The target is a BLUF domain-containing protein from Cytophagales: MEHCIVYLSYLRPQVNESELVRLLTQSRQNNQQAGITGVMLSVRGSILQVLEGPKQTVEALYHRIQSDNRHFKISTVVDRPIQQRLFADMAMGYETISSQQLDQIRSLVDLEQPDGLDRQSQDALLLRTIRLFYQSNRFN

The starting binder is a nanobody, numbered sequentially along its chain: QVQLQESGGGLVQAGGSLRLSCAVSGIIFSRANVYWYRQAPGKQRELVAIIVSSGIAAYADSAKGRFTISRDNTKNTVYLQMDNLKPEDTAVYYCNADRRLREYWGQGTQVTVSS

The predicted pose of the binder on its target:
């Protein structure tokens, strides 16, 4: 069963872009072997990461990520089964996004969203929004 | 359309050096991340090195200290300088770039290291 975890991490100040690129290297190596795909979106001391793959594999990876001391806070945004991967061709994509783009993503997962959207529908909207930001090249 | 063209492969004796090039067209190169992979006969394709759009590089353990990835945005080209080559470095080397949720692959260039 395919599974998706999206998380937001607040990084310790010592973590710079060199450290993120080393993480990207490890992720692309490990994800290829494990059948995991996803993207890492970087913004001012934070990352938003999408992980897709077999449920047990994605959960084990996320547990290891939660134990990594380079975060001082980590929040699970999406944790659910999916029918089809959004980033199936990407062992781990990497892009820098703006604070405005991150705020737009956060507003989609805020508990203050209008009544009538269930958790599954909210998660699907978030994943499509992340895909569109990554695909649209909104910095152009 | 996006094109990645590797060159610079060949036959070299152990301890020697080669410089691979990957010419990239059809995407905004300065915003692309570029990767070198290799695949030896009968083995899975494996990552060798990464250079992201900002120019920051990282390496797989097998490449550290021997290989250097670099980019020239004026020529839309990524390089892999491979020094102190070993027979186990024999593989087809592939250039890979990601941009806008898509990955693009070159055709590969053969590197053969004789003992």
């Amino acid at each position: 069963m395919e599974h998706c975890i999206v998380y937001l991490s607040y990084l310790r100040p010592q973590v710079n872009e060199s450290e993120l690129v080393r993480l990207l290297t490890q992720s692309r190596q490990n994800n290829q072997q494990a059948g995991i795909t996803g993207v890492m979106l970087s913004v001012r001391g934070s990352i938003l990461q999408v992980l897709e793959g077999p449920k047990q594999t994605v959960e084990a990876l996320y547990h290891r990520i939660q134990s990594d001391n380079r975060h001082f806070k980590i929040s699970t945004v999406v944790d659910r089964p999916i029918q089809q991967r959004l980033f199936a061709d990407m062992a781990m994509g990497y892009e820098t996004i703006s604070s405005q783009q991150l705020d737009q993503i956060r507003s989609l997962v805020d508990l203050e969203q209008p009544d009538g959207l269930d958790r599954q529908s909210q998660d699907a909207l978030l994943l499509r929004t992340i895909r569109l930001f990554y695909q649209s090249n909104r910095f152009n | 359309q996006v094109q990645l063209q590797e060159s610079g492969g060949g036959l070299v004796q152990a301890g020697g050096s080669l410089r691979l090039s990957c010419a990239v067209s059809g995407i905004i190169f300065s915003r692309a991340n570029v990767y070198w992979y290799r695949q030896a006969p009968g083995k899975q394709r494996e990552l060798v090195a990464i250079i992201v759009s900002s120019g920051i590089a990282a390496y797989a353990d097998s490449a550290k200290g021997r290989f250097t990835i670099s980019r020239d945005n004026t020529k839309n080209t990524v390089y892999l300088q491979m020094d102190n080559l070993k027979p186990e470095d024999t593989a087809v080397y592939y250039c890979n770039a990601d941009r806008r949720l898509r990955e693009y692959w070159g055709q590969g260039t053969q590197v053969t290291v004789s003992s």

The site combines the target's helical stretch from E17 to Q32, a loop and strand from F87 to E95, and residues near its C-terminus. The binder's CDR2 lies along the helix, CDR3 reaches the loop and C-terminal region, and binder Y35, Y37, N96, D98 and E103 surround target R28. All structures and binding changes here are computed predictions, not measurements.

## Design 1: positions 58 and 99

After A58→D and R99→K, the binder is predicted to hold the target more tightly than the starting design does. In CDR2, A58 only packs against target V21 and R22; aspartate gives up V21 but forms a salt bridge with R22 and a hydrogen bond to T25. In CDR3, R99 grazes the target and K99 makes no steady contact. The new polar bonds probably outweigh a lost framework hydrogen bond to target Q32, although neither mutation is tested alone. This becomes the current lead.

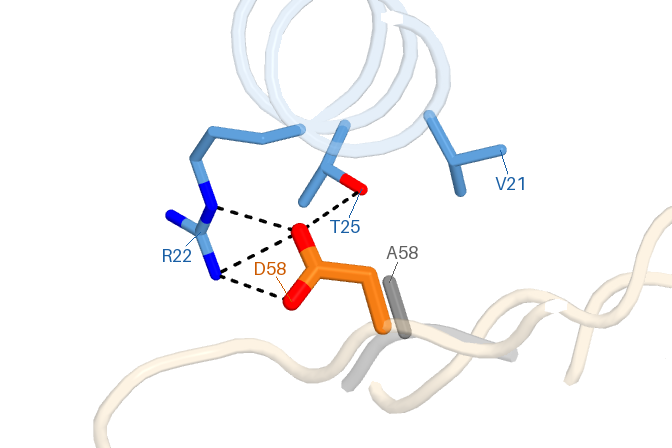
A58→D beside target V21, R22 and T25, with the old side chain gray, the new one orange and target residues blue. These views use one predicted model apiece and draw its polar contacts as dashes; a bond that most other predictions lack is treated as absent in the text.

## Design 2: positions 98 and 101

The D98→Y, L101→E variant is predicted to be a far weaker binder than the current lead. In CDR3, D98 packs against target M90 and hydrogen-bonds to Y134, while L101 rests on F87, R131, Y134 and Q135. The variant has no reliable pose, but putting a charge against those aromatic rings could be costly, as could the added bulk at 98.

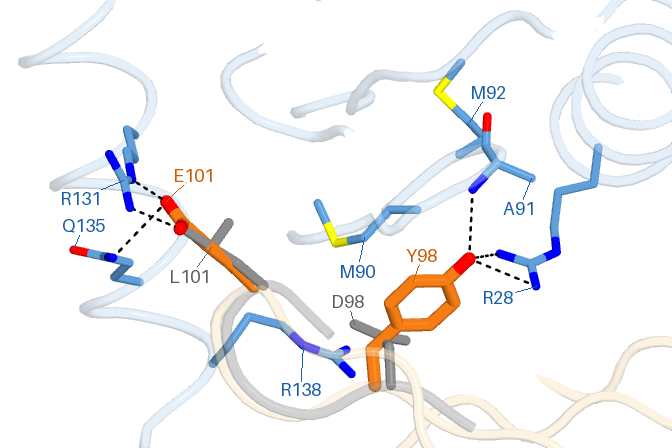
D98→Y and L101→E with target R28, M90, R131 and Q135.

## Design 3: positions 35 and 58

The Y35→V, D58→S mutant is classed as strongly affinity-reducing in the prediction. CDR1's Y35 lies against target R28, and D58 bonds to target R22 and T25. Both replacements are shorter and may fall short of those partners, though the modelled complex is too uncertain to show it.

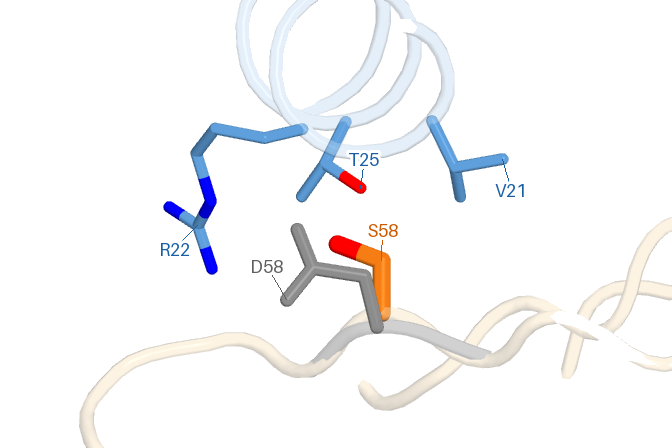
D58→S laid onto the earlier pose, with target V21, R22 and T25.

## Design 4: positions 52 and 100

With V52→F and R100→T, the binder is expected to hold on far more loosely than the current lead. CDR2's V52 fits against target V21 and Y94, whereas CDR3's R100 only brushes the surface. No dependable pose emerges; crowding by the phenyl ring is one possible cause.

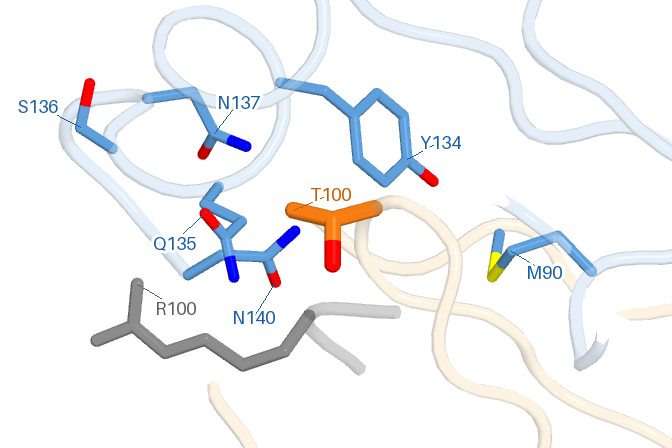
R100→T laid onto the earlier pose, near target M90, Y134 and Q135.

## Design 5: positions 35 and 103

The Y35→W, E103→G variant is a weaker predicted binder than the current lead. Tryptophan still packs on target R28. Glycine, however, loses the CDR3 glutamate's salt bridge to R28, its packing on M90 and its hydrogen bond to the A91 backbone. Binder D98 picks up a salt bridge to R28 while releasing target Y134, apparently too little compensation.

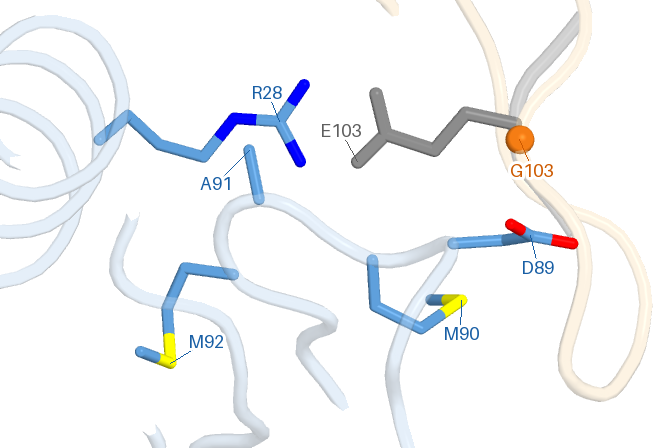
E103→G with target R28, D89, M90 and A91.

## Design 6: positions 31 and 52

The prediction classes R31→E with V52→L as sharply affinity-reducing. In the current lead, CDR1's R31 forms a salt bridge with target E95; glutamate cannot, and merely skims N137, F139 and N140. L52 keeps valine's partners, target V21 and Y94, while neighbouring I56 loses target S18. Charge reversal and extra bulk could both contribute.

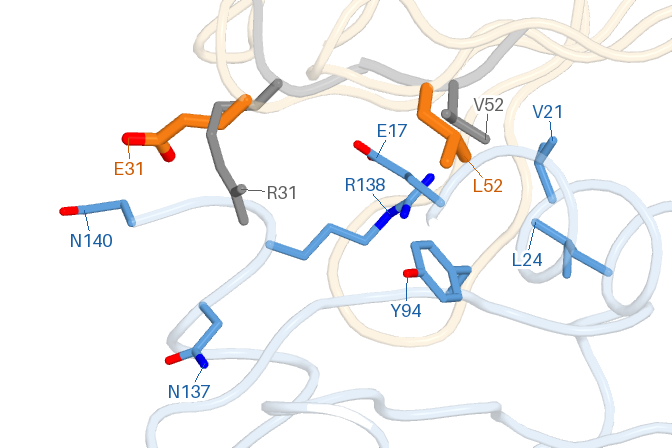
R31→E and V52→L with target V21, Y94, N137 and N140.

## Design 7: positions 98 and 100

After D98→E and R100→N, the modelled binder grips more tightly than the current lead. One methylene longer, E98 keeps target M90, adds G93, and exchanges the hydrogen bond to Y134 for one to the Y94 backbone. Position 100 stays peripheral, so reaching the target's strand is the likelier explanation. Both mutations carry forward in the new lead.

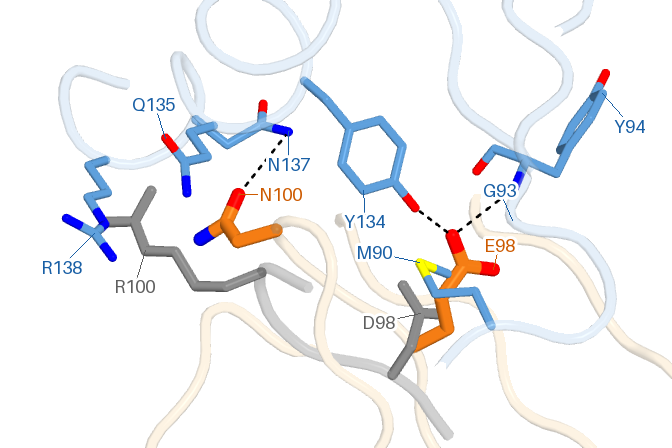
D98→E and R100→N with target M90, G93, Y94 and Y134.

## Design 8: positions 31 and 50

The R31→L, I50→M variant is computed to bind much more weakly than the current lead. L31 trades arginine's contact with target N140 for packing on R138 and F139 and a backbone hydrogen bond to R138. In CDR2, M50 keeps isoleucine's contacts with target L24 and T25 and adds V21. Binder E98 even gains a salt bridge to target R138, so the contacts do not explain the drop.

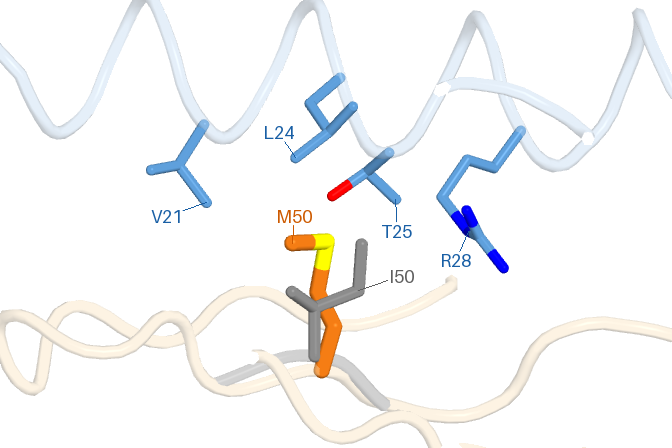
I50→M with target V21, L24, T25 and R28.

## Design 9: positions 50 and 101

Combining I50→F with L101→E gives a mutant predicted to be strongly affinity-reducing, with no trustworthy pose. Phenylalanine may be too large for I50's place against target L24 and T25. Glutamate again replaces a leucine lying on a partly hydrophobic patch, here including target F87, M90 and Y134.

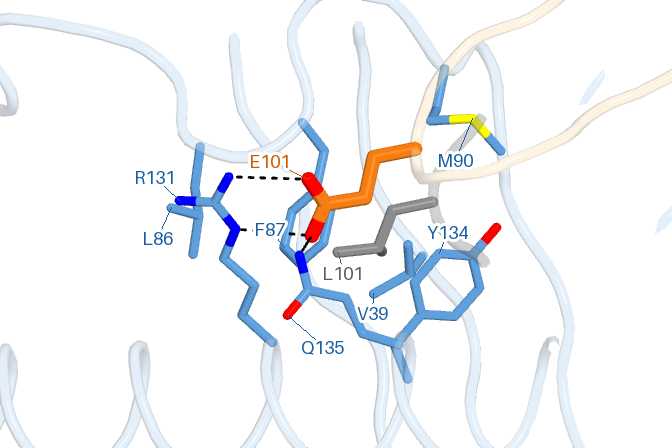
L101→E with target F87, M90, R131 and Y134.

## Design 10: positions 52 and 103

After V52→F and E103→V, the predicted hold is far looser than the current lead's, and the binder cannot be placed with confidence. Valine cannot replace E103's salt bridge to target R28, and the ring at 52 may again crowd target V21 and Y94.

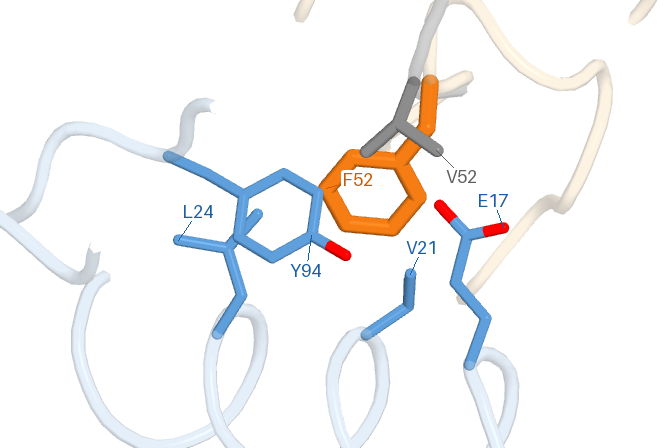
V52→F laid onto the earlier pose, with target V21, L24 and Y94.

## Design 11: positions 31 and 58

The R31→T, D58→L variant is expected to be a much weaker binder than the current lead. Its pose is uncertain, but leucine can make neither of D58's polar bonds to target R22 and T25, and threonine may not reach R31's partner, target N140.

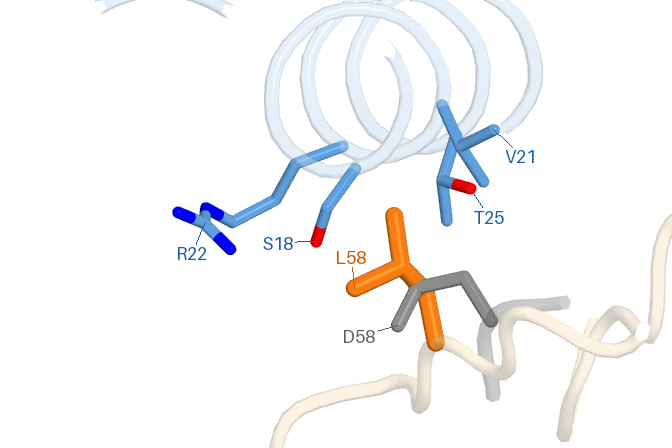
D58→L with target S18, V21, R22 and T25.

## Design 12: positions 52 and 59

The V52→A, Y59→R mutant is predicted to be severely affinity-reducing and has no settled pose. Alanine would offer less surface to target V21 and Y94. CDR2's Y59 hardly meets target R22 and T25, but arginine there could bring like charges together.

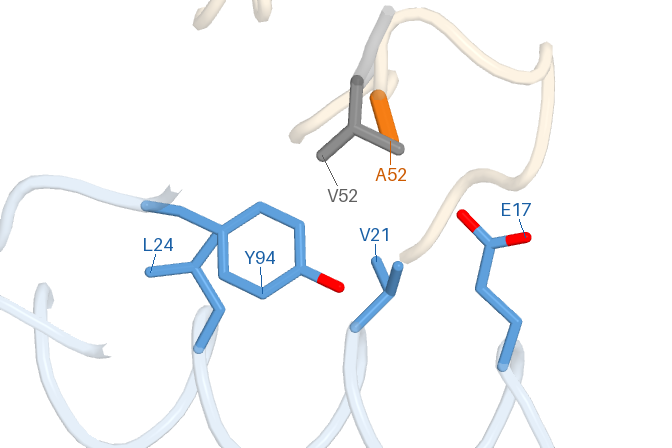
V52→A with target E17, V21, L24 and Y94.

## Design 13: positions 31 and 35

With R31→S and Y35→E, the binder is modelled as holding far more loosely than the current lead, without a reliable pose. R31 touches target N140 and Y35 packs on target R28. Glutamate might seem a natural partner for arginine, but it removes the flat ring and adds acid near binder E98 and E103.

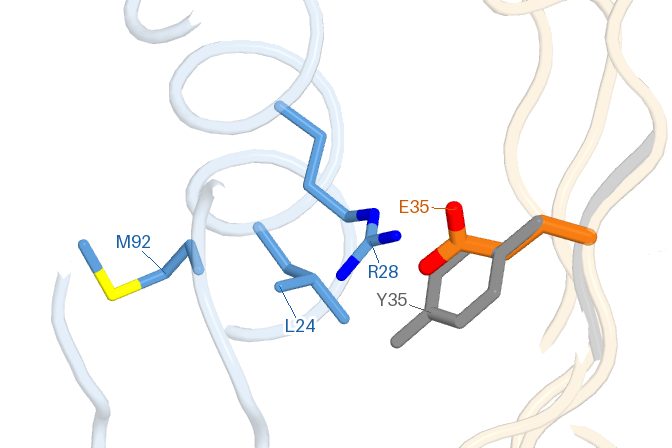
Y35→E laid onto the earlier pose, with target L24, R28 and M92.

## Design 14: positions 35 and 56

The Y35→V, I56→N variant is a far weaker predicted binder than the current lead. It removes the ring against target R28 and puts a polar group where CDR2's I56 covers target E17, S18 and V21. Lost packing at either place could be responsible; the pose is too doubtful to say.

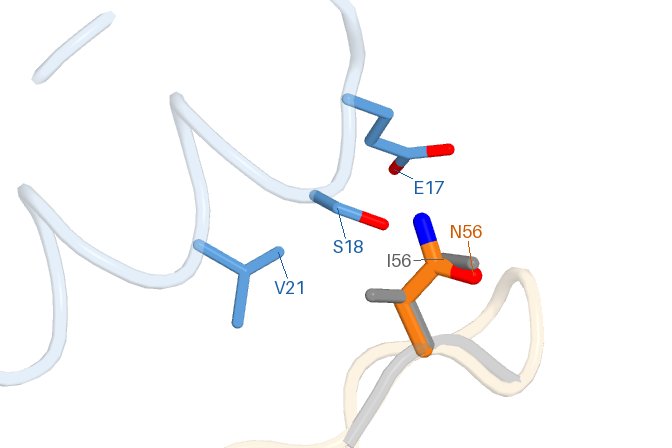
I56→N laid onto the earlier pose, with target E17, S18 and V21.

## Design 15: positions 58 and 98

D58→S together with E98→F falls in the strongly affinity-reducing class by prediction, and yields no convincing complex. Serine lacks the charge that pairs with target R22 and may be too short for T25. Phenylalanine might pack on target M90, but its ring cannot make E98's hydrogen bond to the Y94 backbone.

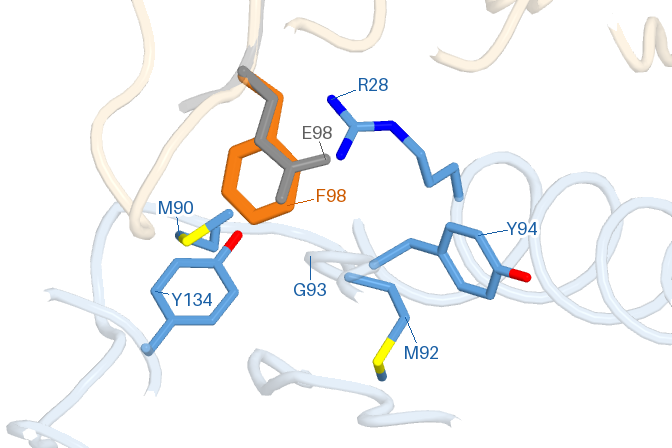
E98→F laid onto the earlier pose, with target M90, G93 and Y94.

## Design 16: positions 58 and 99

After D58→N and K99→R, the binder is predicted to hold more tightly than the current lead. N58 loses the salt bridge to target R22 but still packs there and hydrogen-bonds to T25, so the charge appears dispensable. Where K99 only grazed target E95, R99 forms a salt bridge with it. Binder K64 also no longer sits near the like-charged target R22. Either change could help, and this becomes the current lead.

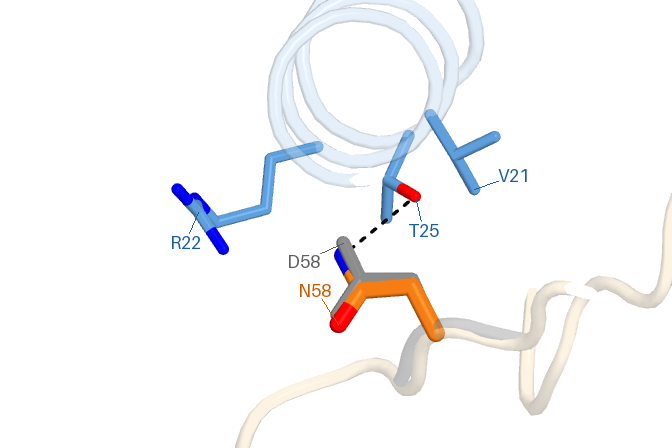
D58→N with target V21, R22 and T25.

## Design 17: positions 98 and 100

The E98→V, N100→H variant is computed to be a much weaker binder than the current lead, with no dependable pose. Valine removes a negative charge near target E95, but also the side chain that bonds to the Y94 backbone. In the lead, N100 packs on target N137 and hydrogen-bonds through its backbone to E95, an arrangement histidine might disturb.

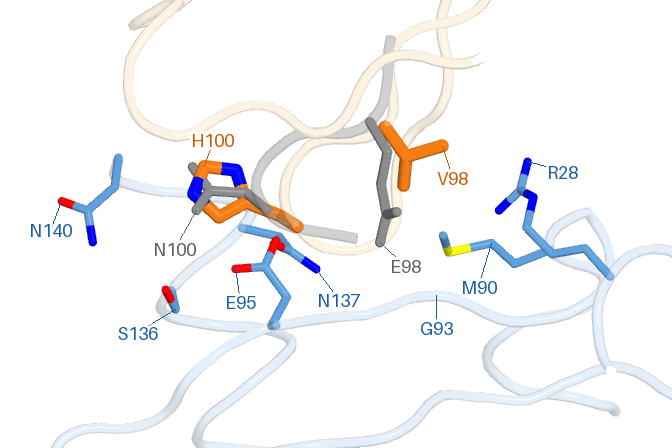
E98→V and N100→H laid onto the earlier pose, with target M90, G93, E95 and N137.

## Design 18: positions 58 and 98

The N58→A, E98→D mutant, which restores two starting residues, is predicted to be strongly affinity-reducing. A58 packs on target V21 and R22 but loses the hydrogen bond to T25. D98 forms a salt bridge with target R28 but leaves G93 and the Y94 backbone, and binder L101 loses its packing on target E95. The lost hydrogen bonds seem to matter more than the extra ion pair.

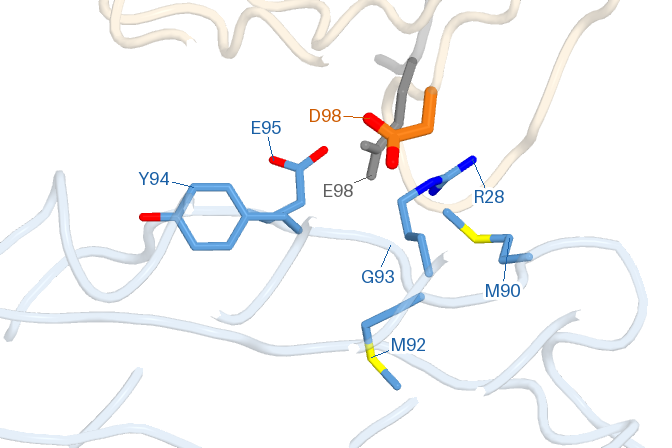
E98→D with target R28, M90, G93 and Y94.

## The final design

Design 16 is the best overall, with a confidently modelled interface and far stronger predicted binding than the start. It carries A58→N, D98→E and R100→N, with arginine back at 99: QVQLQESGGGLVQAGGSLRLSCAVSGIIFSRANVYWYRQAPGKQRELVAIIVSSGIANYADSAKGRFTISRDNTKNTVYLQMDNLKPEDTAVYYCNAERNLREYWGQGTQVTVSS

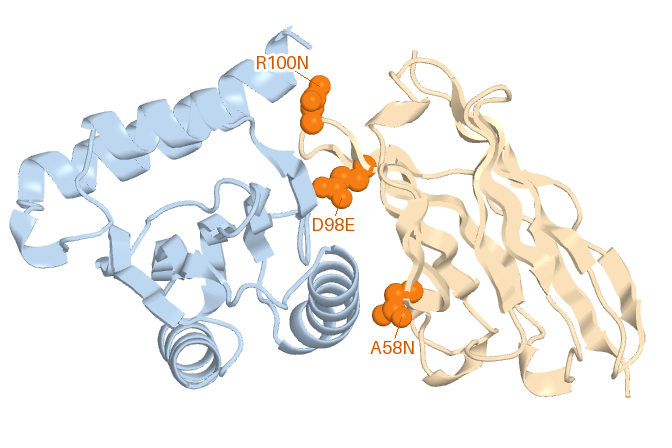
The final complex, with the target pale blue, the binder pale orange and side chains that differ from the start as orange spheres.

Because mutations come in pairs, single-position preferences remain inferences. Along the target's helix, the predictions favor medium-sized aliphatic binder residues, I50, V52 and I56, over V21, L24 and T25, with asparagine or aspartate at 58 to hydrogen-bond to T25. Around target R28, they favor an aromatic ring at binder 35, hydrogen bonds from Y37 and N96, and a salt bridge from E103.

At the target's strand, they favor binder N33 and the long polar E98 bonding to the Y94 backbone, with R99 and the N100 and L101 backbones engaging target E95. Binder L101 also supplies hydrophobic packing against target V39, F87 and F133.

The predictions argue against resizing binder 50 or 52, removing the ring at 35, placing hydrophobic residues at 98 or an acid at 101, and losing the acid at 103. R31 is also safest kept, since every variant replacing it has weaker predicted binding, although its contacts do not fully explain why.